User: The target is a DUF7716 domain-containing protein from Rhodobacterales, and the binder is a nanobody.

Target sequence: MIDTTLGDIMENLDRFSWKDWVFIQIEEKISSSSRCLVIDTNEAELGSDNFTPLAAERLGMKEFLSIQDLQGVLKYLAHYQTNASTAAKCAAATYYFEYDAFMPSEMLNRAGFAGGSNS

Starting nanobody: EVQLQASGGGLVQAGGSLRLSCAASRSISGLLYLGWYRQAPGKQRELVASISRPRGPNYPDSVKGRFAISRDNAENTVYLQMNSLKPEDTAVYYCNTIDKYYNSFWGQGTQVTVSS

Predicted complex (target, then binder):
């Protein structure tokens, strides 16, 4: 179990196992400073809902995305921006969580993210 | 909001089988959790099978190897196959879902009665 921030996760995805899941306060505005737990859910003790890992439940955290999901988000983002900012990476992850779809390139360009590649 | 309708209960002799169905009013492919619970008279509601995105099917020891949860995303239906039924499996069975915002929805119960 790793206790860190969303920004740290998005900048260091290669340090996490693809099968692990990220837990976060979904009721709060999600940003690069949002606290996260990264949990191997296959081995985690479950909380009272028979679903959420006990460690996440104790912190009022809920399921966000898997590391594998986040790897896909960054792979898609890199198609359009080679130097995406941490904020852009977190925004792309949050969009994927909300819409079950990758953030469109036009939203990426309007947000003024670093790099500016439109390929 | 998800509306759930459980069906397929009935009377069966010990050793028999039943398949319960839980039909959802909308797509189940985006739900975080699909579960079956049961409540016998005078007892608390207990989990008997679940599926979640981070985990495959999960069962308590009391039913493991006898019960199997599955889903059909095209039909928006969750199933519970119950084999080798015992009188102690007699209960009202309920289905439950949790969406990605952690809203919980429950179906109406379906009675399962296992005679000895």

What is the site like?

Expert: It combines the target's strand residues Trp21 and Lys62 to Phe64, loop residues including Thr41, Asn50, Phe51 and Asp100, and a helical stretch from Phe97 to Tyr99. All structures and binding outcomes here are computed, not measured. Numbering runs sequentially along each chain, with no antibody scheme.

User: What do p.Arg53Lys in CDR2 and p.Tyr102Thr in CDR3 do together?

Expert: This variant is predicted to bind much more weakly than the start. Originally, Arg53 lies against target Trp21 and forms a salt bridge with Glu63, while Tyr102 touches target Phe51, Thr52, Lys62 and Glu63. Shorter side chains may lose that reach, but the variant cannot be placed reliably, and neither mutation can be blamed alone.

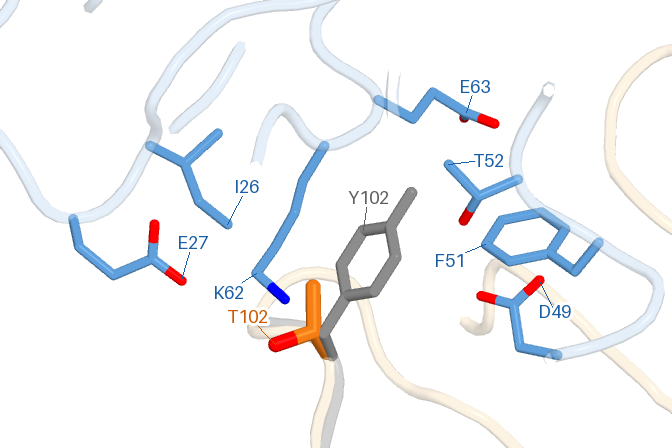
The p.Tyr102Thr mutation overlaid on the earlier pose, with the old side chain gray, the new one orange, and target residues including Phe51 and Glu63 blue. Throughout, dashed lines are the polar contacts of just the one model drawn; the text follows the consensus of the predictions, so the two can differ.

User: And p.Arg55Gln with p.Lys100His?

Expert: The modelled interaction gets far weaker, so the start remains the current lead. Its Arg55 hydrogen-bonds to the target's Thr41 backbone and touches Leu46. Its Lys100 bonds to the backbones of target Phe97 and Glu98 and pairs with Asp100. Losing these long, positive side chains may matter, though the variant's position is too uncertain to describe new contacts.

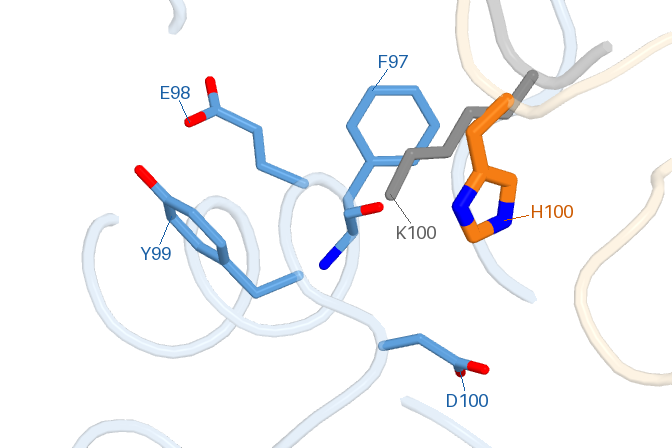
The p.Lys100His mutation beside target Phe97, Glu98 and Asp100.

User: What about p.Leu32Ile in CDR1?

Expert: It is predicted to bind more tightly and becomes the current lead. Isoleucine keeps leucine's contacts with target Phe51 and Glu63, and binder Ile98 now meets that phenylalanine too. Branching closer to the backbone may help the hydrophobic side chains settle around the ring.

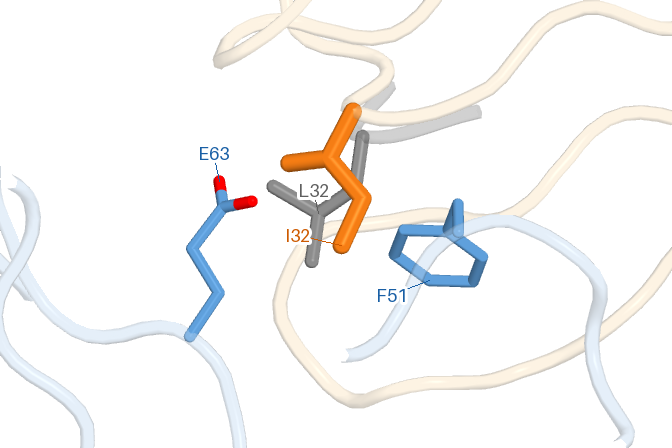
The p.Leu32Ile mutation with target Phe51 and Glu63.

User: How does p.Tyr33Val fare?

Expert: The modelled interaction gets weaker, and tyrosine stays. Both residues touch target Phe51, so the contacts alone don't explain it. A small valine plausibly covers that ring less fully than an aromatic side chain does.

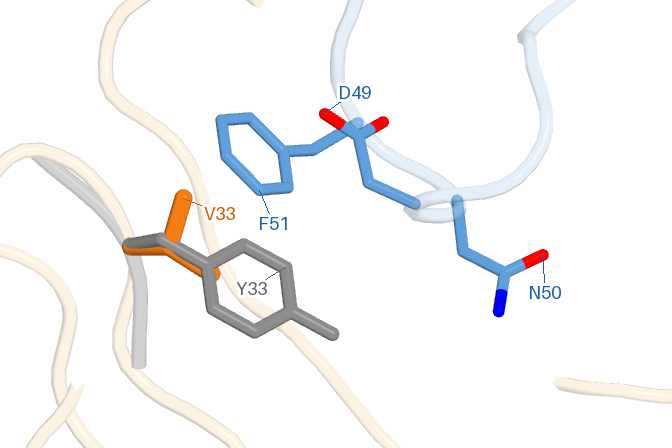
The p.Tyr33Val mutation near target Asp49, Asn50 and Phe51.

User: What happens with p.Pro54Val and p.Lys100Arg?

Expert: Predicted binding is about the same, and neither is carried forward. Like proline, Val54 touches target Trp21, Thr41 and Glu63, with a backbone hydrogen bond to Thr41. Arg100 keeps the bond to target Phe97 but loses lysine's contacts with Glu98 and Asp100. Binder Tyr101 also lets go of target Glu98, and binder Tyr102 stops resting against target Glu63. Why these losses cost so little is unclear.

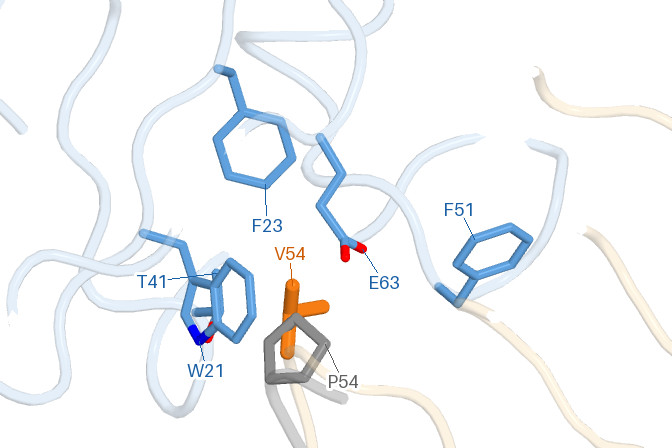
The p.Pro54Val mutation among target Trp21, Thr41 and Glu63.

User: And p.Pro54Ala alone?

Expert: The modelled interaction gets stronger, so alanine joins Ile32 in the current lead. It still fits against target Trp21 and Thr41 and keeps the backbone hydrogen bond. Its contact with target Glu63 disappears, as does the bond from binder Tyr102 to target Thr52. The contacts don't account for the gain; perhaps removing proline's ring lets CDR2 relax.

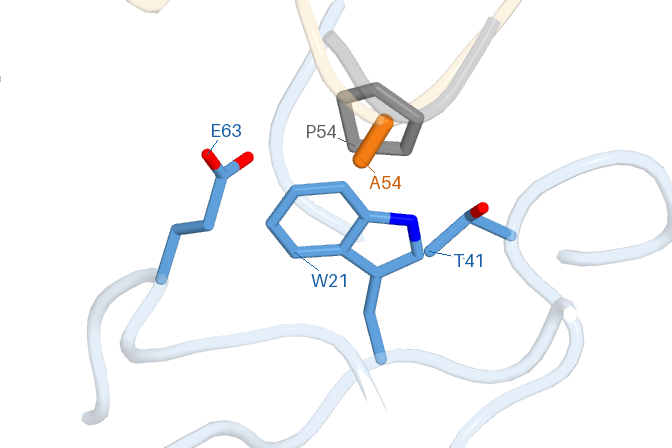
The p.Pro54Ala mutation with target Trp21, Thr41 and Glu63.

User: What does p.Tyr102Ser do?

Expert: The variant is predicted to bind much more weakly. Tyrosine lies against target Phe51 and Lys62 and hydrogen-bonds to the Glu63 backbone, whereas serine makes no lasting contact. Binder Leu47 and Ser52 also lose touch with target Asn50 and Phe51, respectively. A hydroxyl apparently achieves little here without the ring that carries it across the gap.

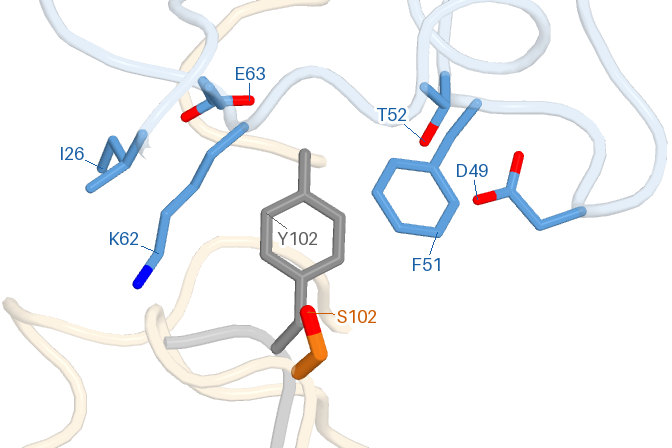
The p.Tyr102Ser mutation with target Phe51, Lys62 and Glu63.

User: How about p.Tyr102Arg?

Expert: The modelled interaction weakens, so Tyr102 is retained. Arginine forms a salt bridge with target Asp49 and a hydrogen bond with Thr52, but gives up tyrosine's contacts, and binder Leu47 leaves target Asn50. The new polar links seem not to repay the lost aromatic packing and backbone bond.

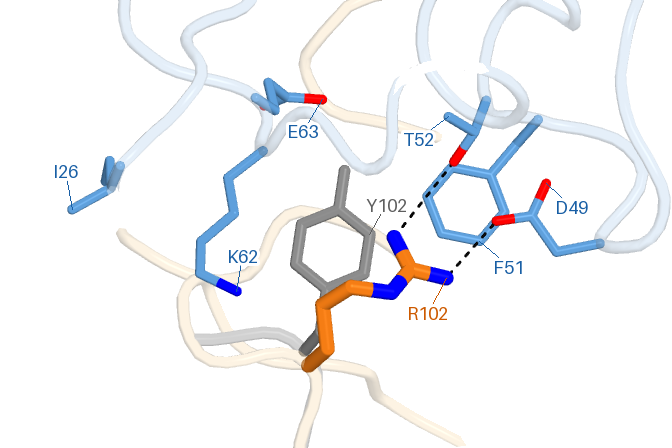
The p.Tyr102Arg mutation near target Asp49, Phe51 and Thr52.

User: What comes of p.Tyr33Phe with p.Ile98Val?

Expert: Tighter binding is predicted, and both enter the current lead. Each position still touches target Phe51. The binder's framework Tyr37 gains a hydrogen bond to target Asn50, its Arg55 meets target Asn42, and its Tyr101 meets target Phe97, although its Ser52 draws away from target Phe51. Trimming a hydroxyl and a methyl group may let the surfaces sit closer, but the credit cannot be divided between the mutations.

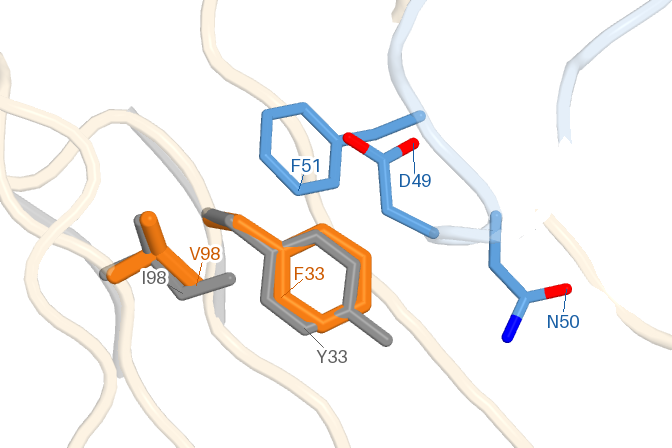
The p.Tyr33Phe and p.Ile98Val mutations beside target Asn50 and Phe51.

User: What about p.Ala54Tyr?

Expert: It is predicted to bind far more weakly. Tyrosine keeps contact with target Trp21 and Thr41, adds Phe23, Phe51 and Glu63, and bonds to the Phe51 backbone. However, alanine's backbone bond to target Thr41 goes, along with links from binder Arg53, Arg55 and Tyr101 to target Phe64, Asn42 and Phe97, respectively. The bulky ring may wedge the surfaces apart even as it makes contacts of its own.

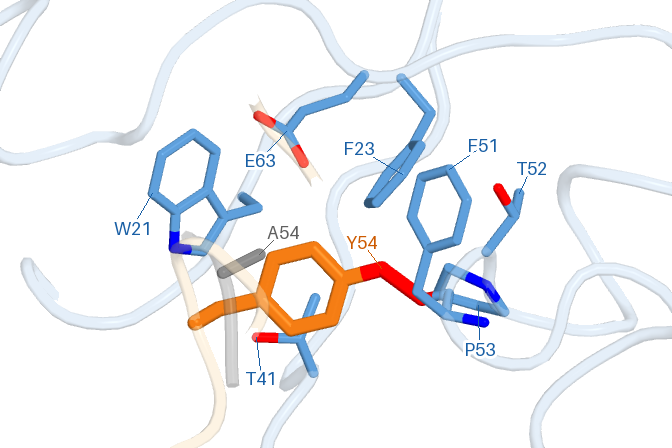
The p.Ala54Tyr mutation among target Trp21, Phe23, Thr41 and Phe51.

User: How does p.Tyr102Arg behave now that the binder has Phe33 and Val98?

Expert: Here the modelled interaction gets much weaker. Arginine again reaches target Asp49 and Thr52, but tyrosine in the current lead already bonds to Thr52 while engaging Phe51, Lys62 and Glu63. The contacts recently gained by binder Tyr37, Arg55 and Tyr101 vanish, and added packing by its Ser52 and Lys100 evidently doesn't compensate.

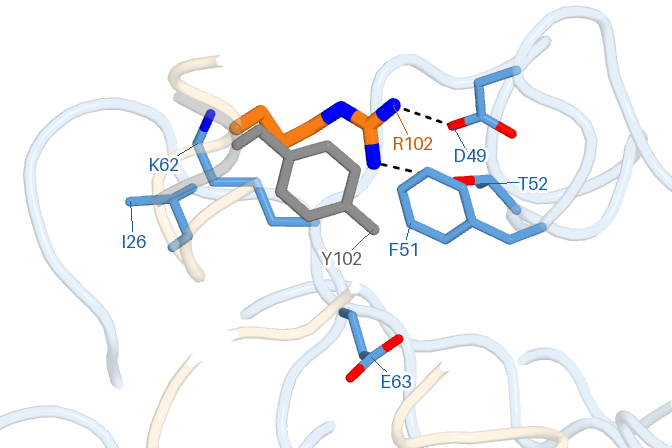
The p.Tyr102Arg mutation with target Asp49, Thr52 and Lys62.

User: And p.Phe33Tyr together with p.Arg53His?

Expert: Much weaker binding is predicted. The restored Tyr33 still touches target Phe51. His53 stays against target Trp21, but replaces the Glu63 salt bridge with packing and a hydrogen bond, and loses the bond to the Phe64 backbone. Contacts with target Asn42 and Phe97 go too. A shorter, mostly neutral histidine probably suits this acidic spot less well, though either mutation could contribute.

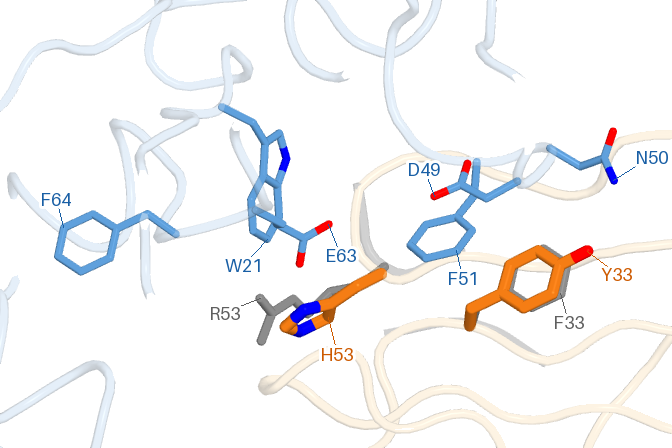
The p.Arg53His and p.Phe33Tyr mutations with target Trp21, Phe51, Glu63 and Phe64.

User: What does p.Ser52Arg change?

Expert: The modelled interaction becomes far weaker. Serine only grazes target Phe51, while arginine rests against it, so the contacts offer no clear explanation. Fitting a large, charged group beside a hydrophobic ring, with no salt bridge in return, may be costly.

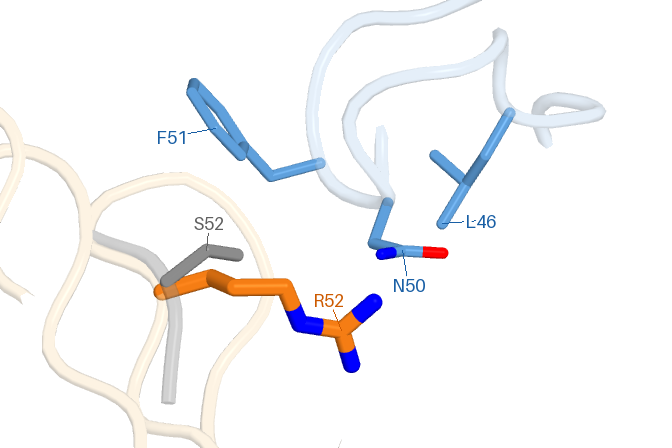
The p.Ser52Arg mutation near target Leu46, Asn50 and Phe51.

User: How do p.Val98Leu and p.Tyr101His fare?

Expert: Together they are predicted to make the nanobody bind much more weakly. Leucine, like valine, touches target Phe51. Tyr101 lay against target Phe97 and hydrogen-bonded to Glu98, but histidine merely brushes Lys62 and Glu98. Binder Tyr37, Arg55 and Tyr102 also lose their respective contacts with target Asn50, Asn42 and Phe51. Crowding by leucine, histidine's shorter reach, or both could be responsible.

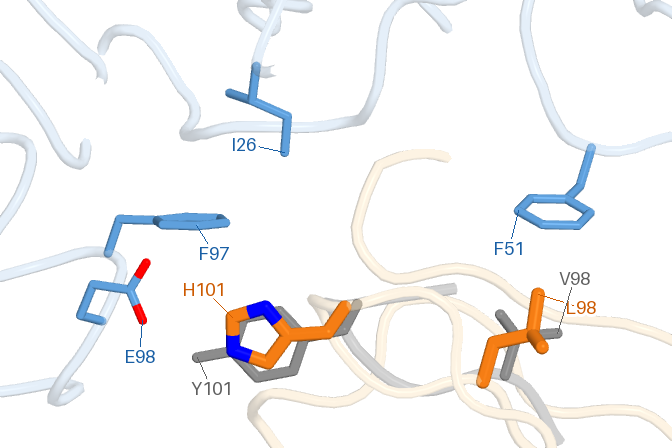
The p.Tyr101His and p.Val98Leu mutations with target Phe51, Phe97 and Glu98.

User: What about p.Arg55Ile with p.Tyr101Gly?

Expert: The modelled interaction gets weaker. Ile55 touches target Thr41, Leu46 and Phe51, but its side chain cannot reproduce arginine's hydrogen bonds to the Thr41 and Ala44 backbones. Gly101 gives up target Phe97 and Glu98 and hardly reaches Lys62. Binder Arg53 and Lys100 also lose bonds to the target backbone. Lost polar anchoring is a plausible cause, though the mutations aren't separated.

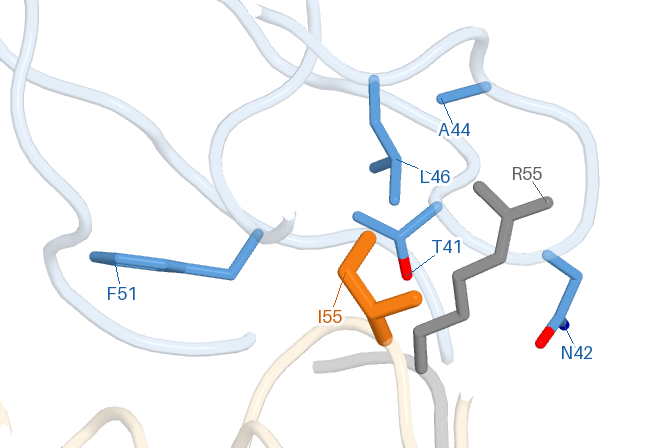
The p.Arg55Ile mutation beside target Thr41, Ala44, Leu46 and Phe51.

User: And p.Tyr102His?

Expert: This variant is predicted to bind more weakly, leaving the current lead unchanged. Histidine preserves packing against target Phe51 and Lys62 but loses the hydrogen bonds to Thr52 and the Glu63 backbone. Binder Arg53 also loses its bond to target Phe64. A smaller ring seems to do only part of tyrosine's job.

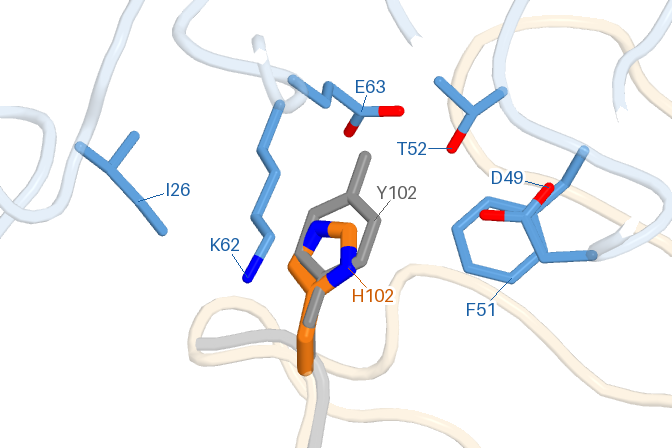
The p.Tyr102His mutation with target Phe51, Thr52, Lys62 and Glu63.

User: Which design comes out best overall?

Expert: The one carrying p.Leu32Ile, p.Tyr33Phe, p.Pro54Ala and p.Ile98Val, which is predicted to bind far more tightly than the start, with a confidently modelled interface.

Final sequence: EVQLQASGGGLVQAGGSLRLSCAASRSISGLIFLGWYRQAPGKQRELVASISRARGPNYPDSVKGRFAISRDNAENTVYLQMNSLKPEDTAVYYCNTVDKYYNSFWGQGTQVTVSS

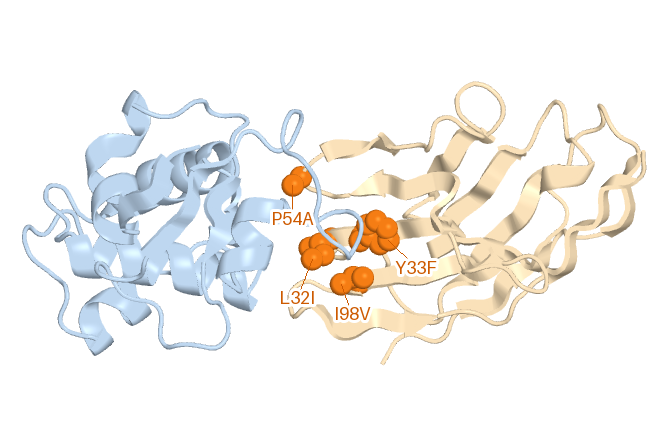
The whole final complex, with the target pale blue, the binder pale orange, and side chains that differ from the start as orange spheres.

User: What does this target want from a binder?

Expert: The predictions favor a close hydrophobic fit around target Phe51, supplied by binder Ile32, Phe33, Val98 and Tyr102. That tyrosine outperforms every replacement tried, probably because it combines ring packing with hydrogen bonding. At binder position 54, they favor a small alanine against target Trp21 and Thr41.

Around this core, they favor keeping long side chains that can hydrogen-bond: Arg53 for target Glu63 and Phe64, Arg55 for the target's Thr41 loop, and Lys100 and Tyr101 for the target's Phe97 to Asp100 stretch. Those preferences are less certain because they rest on paired mutations, and arginine at 100 is tolerated in one pair. Framework Tyr37 and Leu47 add support at target Asn50.

The predictions argue against bulky residues at binder positions 52 and 54, removing the ring at 33, and trading the ring at 102 for a salt bridge. They reward modest reshaping that preserves the surrounding polar network.